Designing a minibinder against bat clusterin

Target, clusterin from Chiroptera (possibly a single domain): MKTLLLLVGLLVTWENKQVLGDQALSDRELQELSTEGSKYINKEIKNALKEVKQIKSLIEHTNDERKSLLGSLEEAKKQKEDALTDTKETESSACHQVTRP

Starting binder: NKELREFEDFLDENEEFAKRQMKNVDAGRKELKEDDDLSDEDRADYKNYLDRDEALIERAQRTIKAGRKAAKKQRALLAAAQ

Modelled complex:
Amino acid sequence: MKTLLLLVGLLVTWENKQVLGDQALSDRELQELSTEGSKYINKEIKNALKEVKQIKSLIEHTNDERKSLLGSLEEAKKQKEDALTDTKETESSACHQVTRP
Amino acid sequence: NKELREFEDFLDENEEFAKRQMKNVDAGRKELKEDDDLSDEDRADYKNYLDRDEALIERAQRTIKAGRKAAKKQRALLAAAQ
């Protein structure tokens, strides 16, 4: 935690001011600072990737549920309309027709 | 570089998907408003699905925006390291 904050802080302030003397950063230490910053940002990118994929899957699933609801409502609407508008066929004194769900 | 471009392309594709899904929600809300034959219960059920979709789409859009910000930070960090 302290090391990460120090690395980020040094990277951010590099252009303005630099620690000199025996505490000056080596080429290897500068490479590590850049890598740690890139690693943190890459984690944010990976998290966004995962979340977008998960949300897309949830939306597709909900769309399927909504289509199923619409299908059920449309089928019930047709059964109601057929029963009310086709009275001639239903009034043929036949009580044999099985209604479908 | 190449991974960032692929990630940004992925975000572009999913932003387009989100826009299409929002159009579907808007169309569904119009159908709900114009359909006089639905019961109050069926209206509520259909509305709940639309609200759930809209919330998911908005969350996807926020996540895409965060992803674009992360990609921009990565480009800036790489440029500063040169």

All structures and binding effects here are computer predictions, not measurements.

So if I introduce Ile57→Leu into the binder, does predicted binding go down? Yes, it drops. Ile57, in the binder's second helix, rests against target Ile59, whereas the leucine variant has no reliable placement on the target. The two side chains differ mainly in branching, so shape may matter, but the contacts cannot show why. Ile57 stays.

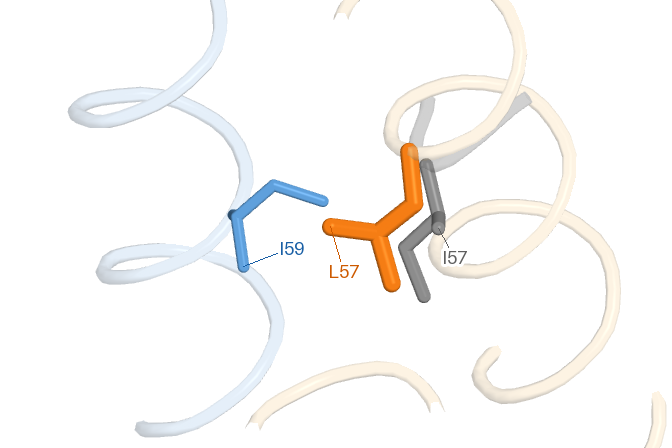
Binder Ile57→Leu beside target Ile59, with the old side chain gray, the new one orange and target residues blue. In every panel, a dashed line is a polar contact in that particular model; the text follows the consensus of the predictions, so the two can differ.

Judge the Leu77→Phe variant: does predicted binding to the target drop? No, it holds steady. Late in the second helix, Leu77 lies against target Gly37, Ser38 and Ile41. Phenylalanine keeps the glycine and serine but trades Ile41 for Ser34, apparently an even exchange. The starting binder remains the working design.

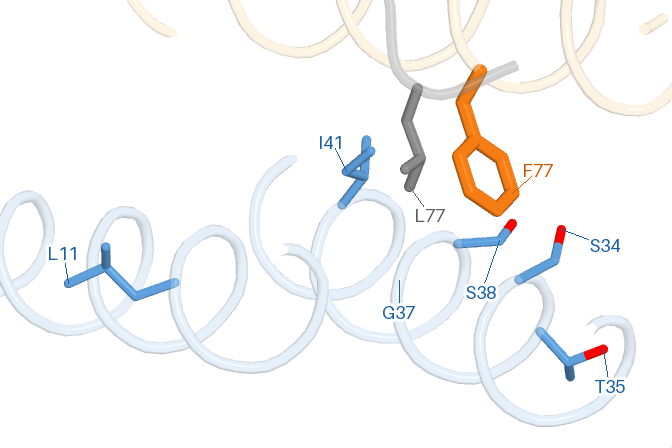
Binder Leu77→Phe with target Ser34, Gly37, Ser38 and Ile41.

Is Ile64→Val/Ala81→Leu likely to strengthen binding? No, it is predicted to weaken it. Both positions are in the second helix, where Ile64 only grazes target Val52 and Ala81 only grazes target Ser34. The variant cannot be placed with confidence, so neither substitution can be singled out, and both are discarded.

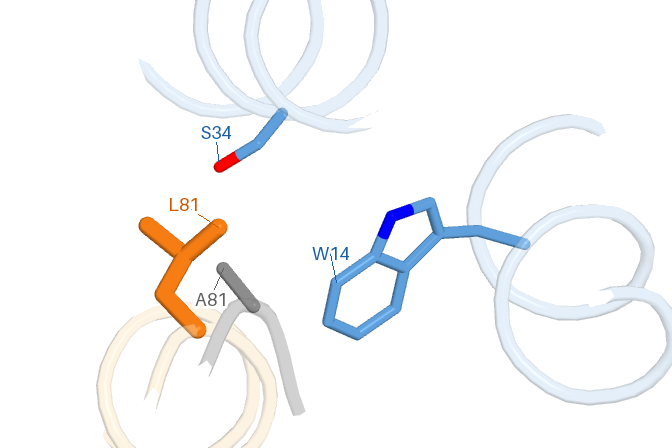
Binder Ala81→Leu with target Trp14 and Ser34.

So if I introduce Lys73→Met, does predicted binding go down? No, it goes up. Lys73, in the second helix, leans on target Ile41. Methionine keeps that contact and also reaches target Leu4. It is long and flexible like lysine but uncharged, which probably suits these nonpolar neighbors better. Met73 enters the working design.

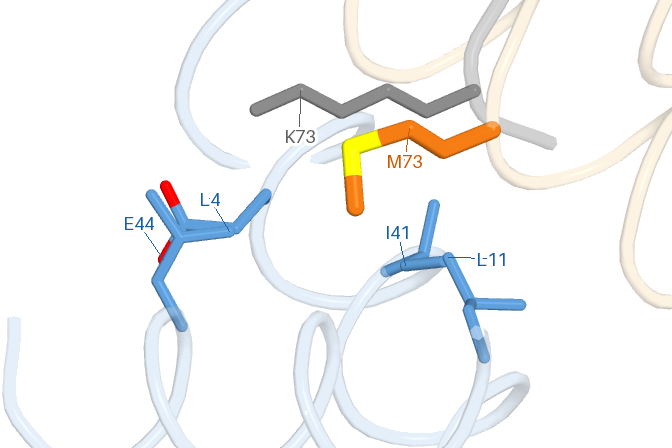
Binder Lys73→Met with target Leu4, Leu11, Ile41 and Glu44.

Judge the Leu77→Phe/Ala80→Leu variant: does predicted binding drop? No, it climbs. In the working design, Leu77 touches target Leu11, Gly37 and Ile41. Phenylalanine gives up Leu11, adds Leu7, Leu10 and Ser38, and forms a backbone hydrogen bond with Ser34. Near the binder's tip, Leu80 meets target Trp14 as alanine did, but with a larger side chain, and binder Gln74 gains target Ile45. Fuller nonpolar packing may explain the gain, though this trial cannot divide the credit. Both substitutions are kept.

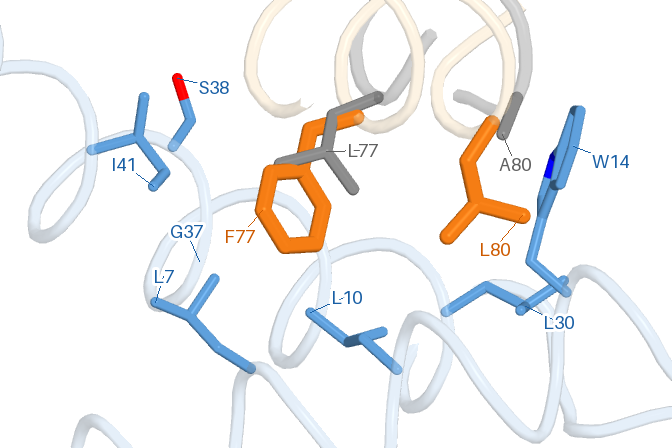
Binder Leu77→Phe/Ala80→Leu with target Leu7, Leu10, Trp14, Gly37, Ser38 and Ile41.

Is Leu56→Val likely to strengthen binding? No, the prediction is that it weakens it. Leu56, midway along the second helix, spans target Ile55, Leu58 and Ile59, and the shorter valine misses Ile55. Binder Asp53 gains a hydrogen bond to target Thr62, but binder Tyr49 and Thr63 lose target Thr62 and Ala48, respectively. This hydrophobic patch seems to need leucine's reach, and Leu56 stays.

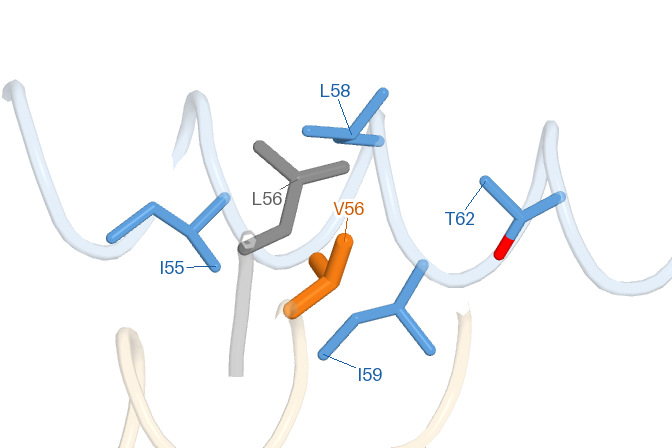
Binder Leu56→Val with target Ile55, Leu58, Ile59 and Thr62.

So if I introduce Leu80→Lys, does predicted binding go down? Yes, it drops sharply. Like leucine, lysine touches target Trp14, and it adds a backbone hydrogen bond there and a salt bridge to target Glu15. Binder Phe77 trades target Ser38 for Leu11. These contacts do not explain so large a loss, although a charge may be costly to shield from water in largely nonpolar surroundings. Leu80 is retained.

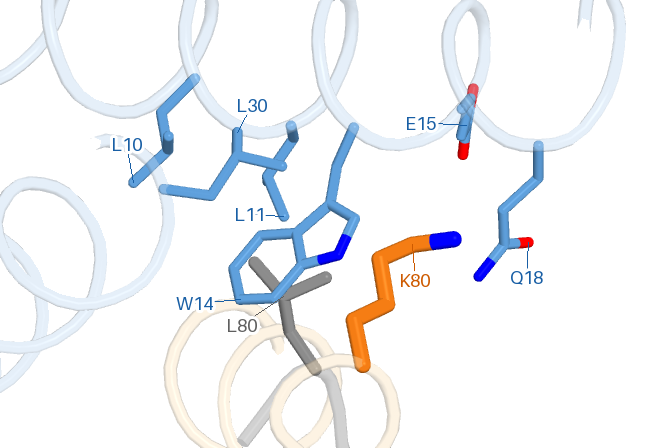
Binder Leu80→Lys with target Leu10, Leu11, Trp14 and Glu15.

Judge the Ala60→Leu variant: does predicted binding drop? No, it climbs. Ala60, a helical turn beyond binder Leu56, touches only target Ile55. Leucine extends to target Val52 as well, plausibly filling hydrophobic space that alanine leaves open. Although binder Thr63 loses target Ala48, Leu60 joins the working design.

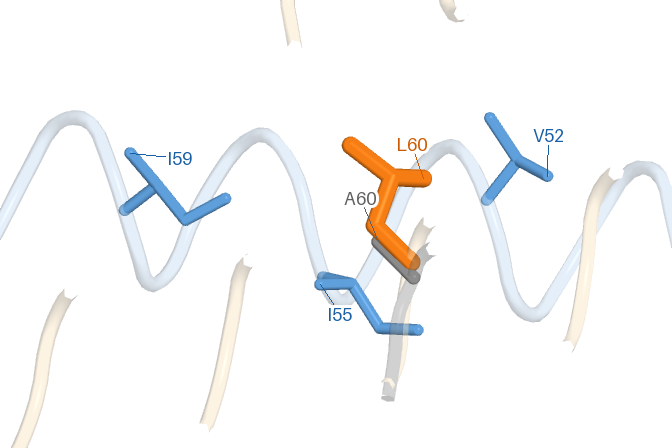
Binder Ala60→Leu with target Val52, Ile55 and Ile59.

Is Gly28→Glu likely to strengthen binding? No, it is predicted to be neutral. Gly28, in the first helix, has no consistent partner, while glutamate forms a salt bridge with target Arg66. Binder Leu60 gains target Ile59, and binder Tyr49 loses target Thr62. The new ion pair may barely repay the water its charges give up. Gly28 stays.

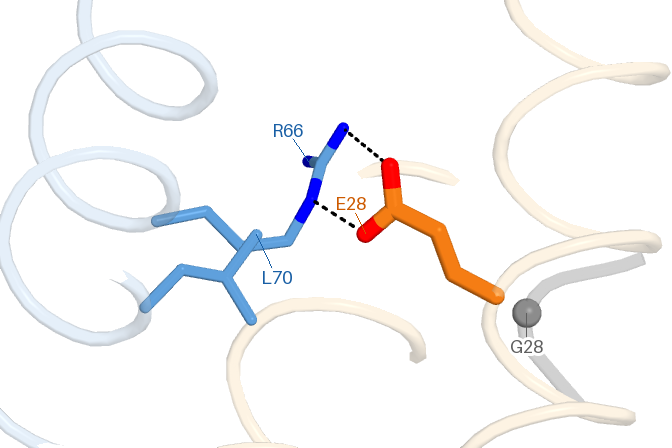
Binder Gly28→Glu with target Arg66 and Leu70.

So if I introduce Phe77→Leu, does predicted binding go down? No, it holds steady. Leucine keeps target Leu7, Gly37 and the backbone hydrogen bond to Ser34, while letting go of Leu10, Ser38 and Ile41. Either hydrophobic side chain seems adequate, which suggests that the earlier paired gain owes more to Leu80. The working design keeps Phe77.

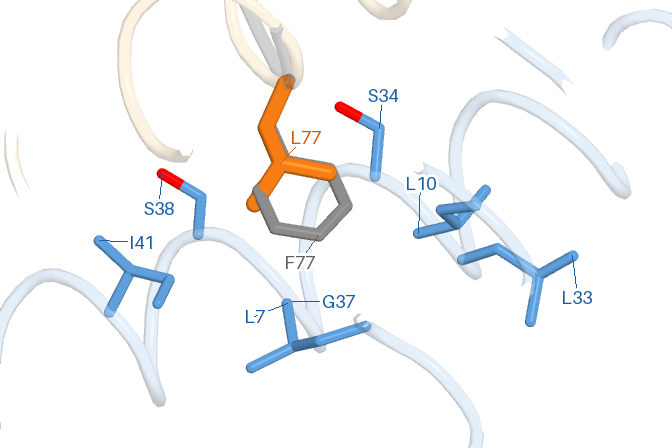
Binder Phe77→Leu with target Leu7, Leu10, Ser34, Gly37, Ser38 and Ile41.

Judge the Gln21→Phe/Leu80→Ser variant: does predicted binding drop? Yes, it drops steeply. In the first helix, Phe21 still touches target Ile59 and Asn63 but cannot make glutamine's hydrogen bond to Asn63. Leu80 lies against target Trp14 and Leu30, whereas small, polar serine finds no lasting partner. New hydrogen bonds from binder Asn24 and Asp53 to target Arg66 and Thr62 evidently fail to compensate. Either substitution could be responsible, and neither is kept.

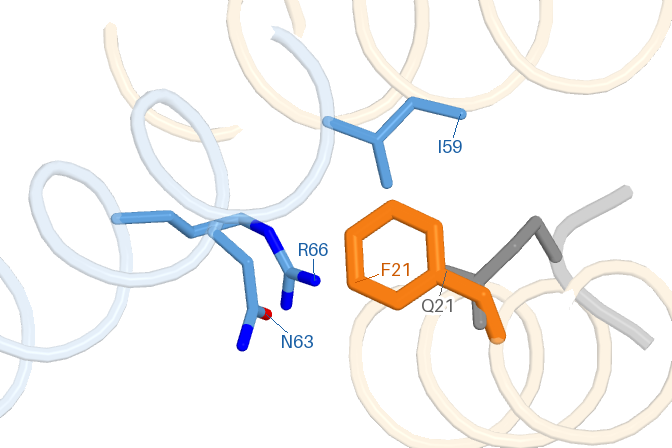
Binder Gln21→Phe with target Ile59, Asn63 and Arg66.

Is Phe7→Ala/Phe10→Tyr likely to strengthen binding? No, it is probably neutral, going by the prediction. Early in the first helix, Ala7 keeps target Leu49 but loses Ile45 and Ala48, while Tyr10 keeps target Leu49 and Val52 but loses Lys53. Binder Leu11 and Thr63 pick up target Leu49 and Ala48, perhaps making up the difference. Both phenylalanines stay.

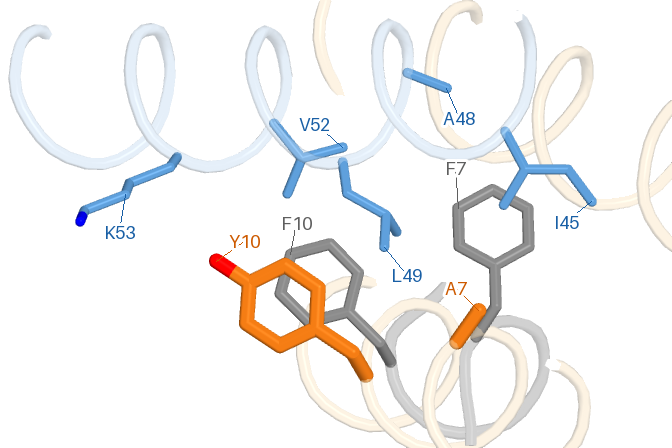
Binder Phe7→Ala/Phe10→Tyr with target Ile45, Ala48, Leu49, Val52 and Lys53.

So if I introduce Asp45→Leu, does predicted binding go down? No, it holds steady. Early in the second helix, Asp45 just brushes target Leu69, and leucine settles against it. Binder Asp37 and Leu38 also gain packing with target Lys77 and Leu73. The added contacts may be too peripheral to matter, and Asp45 remains.

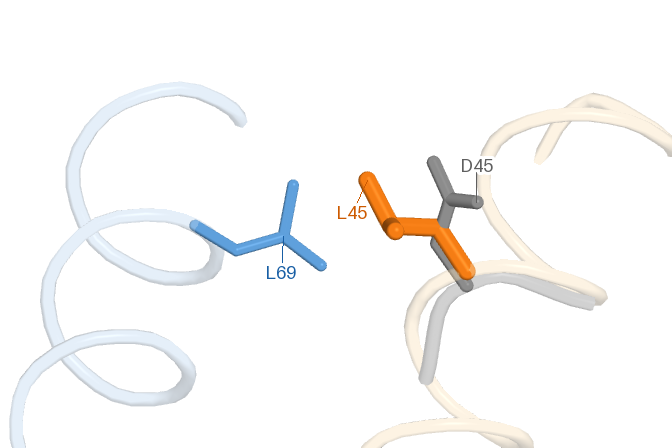
Binder Asp45→Leu with target Leu69.

Judge the Phe77→Asp/Ala81→Ile variant: does predicted binding drop? Yes, it drops. Of phenylalanine's target partners, aspartate retains only Ile41, and binder Gln74 loses its hydrogen bond and packing with target Ser38. Ala81 skims target Ser34, while isoleucine makes no stable contact. A short, charged side chain in a hydrophobic site is a plausible cause, but Ile81 may contribute. Both are set aside.

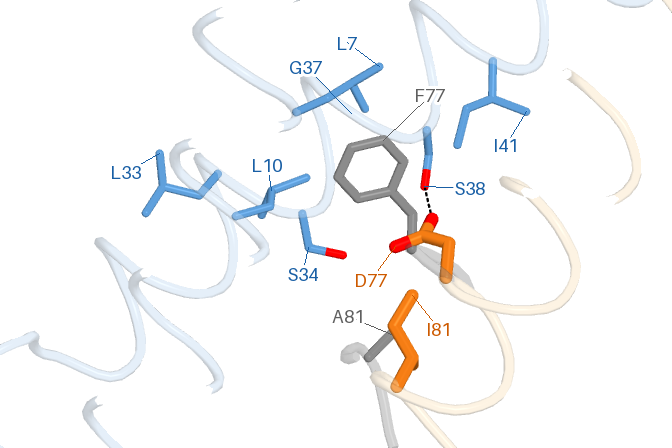
Binder Phe77→Asp/Ala81→Ile with target Leu7, Leu10, Ser34, Gly37, Ser38 and Ile41.

Is Phe17→Ile/Phe77→Leu likely to strengthen binding? No, it is expected to weaken it. Phe17, in the first helix, lies across target Lys56 and Ile59, whereas isoleucine scarcely reaches Lys56. Leu77 gives up target Ser38 and Ile41. Since Phe77→Leu alone is neutral in this same working design, the lost ring at position 17 is the likelier cause. Neither substitution is carried forward.

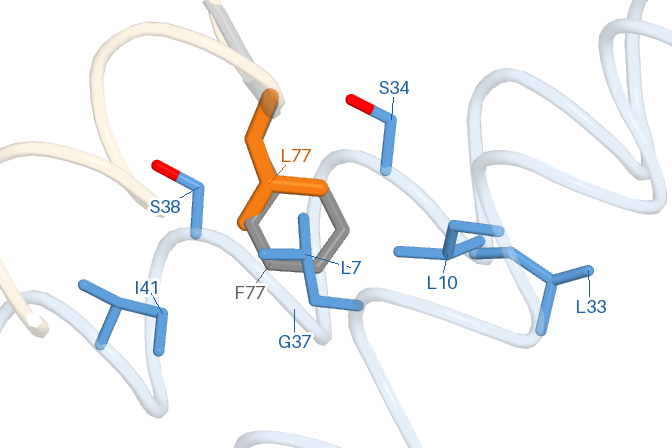
Binder Phe77→Leu with target Leu7, Leu10, Gly37, Ser38 and Ile41.

So if I introduce Tyr46→Leu, does predicted binding go down? No, it goes up. Tyr46, early in the second helix, contacts target Arg66, Leu69 and Leu70. Leucine keeps only the leucines, and binder Asp53 loses its salt bridge to Arg66. Lost contacts do not explain a gain, but a compact, wholly nonpolar side chain may fit this patch more comfortably. Leu46 enters the working design.

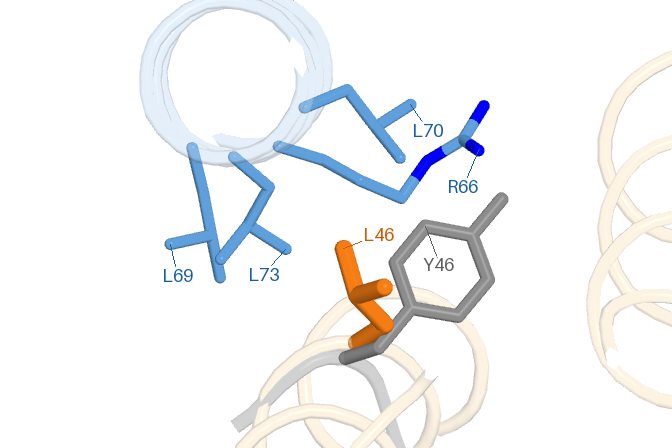
Binder Tyr46→Leu with target Arg66, Leu69, Leu70 and Leu73.

Judge the Leu80→Met variant: does predicted binding drop? No, it holds steady. In this working design Leu80 only brushes target Ser34, while methionine rests against Trp14 and Ser34, and binder Phe77 gains target Leu11. Unlike lysine, methionine preserves the position's nonpolar character, which may matter more than its exact partners. Leu80 stays.

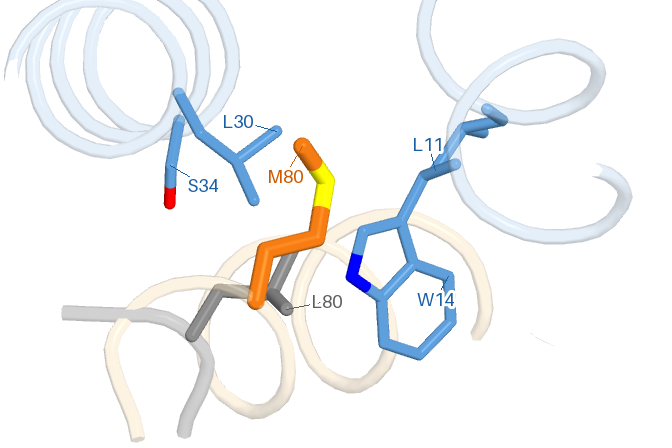
Binder Leu80→Met with target Leu11, Trp14, Leu30 and Ser34.

Is Asp53→Thr likely to strengthen binding? No, the predicted effect is neutral. Asp53, in the second helix, sits against target Thr62, while threonine only grazes Ile59, Thr62 and Asn63. With the salt bridge to target Arg66 already gone, there is probably little to lose by removing the charge. Asp53 is retained.

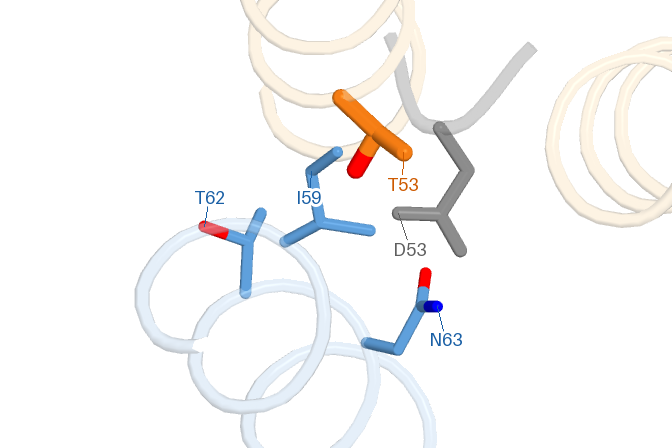
Binder Asp53→Thr with target Ile59, Thr62 and Asn63.

The best design overall carries Tyr46→Leu/Ala60→Leu/Lys73→Met/Leu77→Phe/Ala80→Leu. It is predicted to bind far better than the starting binder, with a confidently modelled interface.

Final binder: NKELREFEDFLDENEEFAKRQMKNVDAGRKELKEDDDLSDEDRADLKNYLDRDEALIERLQRTIKAGRKAAKMQRAFLALAQ

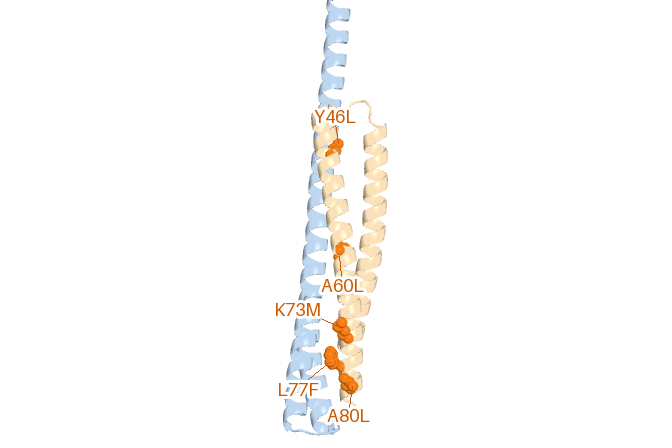
The whole final complex, with the target pale blue, the binder pale orange and side chains that differ from the start as orange spheres.

Against this target, the predictions favor a strip of well-fitted hydrophobic side chains along the binder's second helix. At its center, they favor leucines at binder positions 56 and 60, long enough to cover target Val52, Ile55, Leu58 and Ile59, with isoleucine kept at 57. Toward one end, binder Leu46 suits target Leu69 and Leu70. Toward the other, binder Met73 suits target Ile41, and either phenylalanine or leucine serves at binder position 77, over target Gly37. Binder position 80 does best with leucine or methionine, although its contact with target Trp14 comes and goes.

On the first helix, the predictions appear to favor an aromatic ring at position 17, against target Lys56 and Ile59, while positions 7 and 10 tolerate the paired change tried. The final design also keeps hydrogen bonds from binder Gln21 and Gln74 to target Asn63 and Ser38, though neither is tested alone.

The predictions argue against shortening binder Leu56, against lysine at 73 or 80 and, less certainly, against aspartate at 77 or serine at 80. The added salt bridges bring no predicted gain, so the chemistry and fit of a side chain are a better guide here than a longer list of contacts.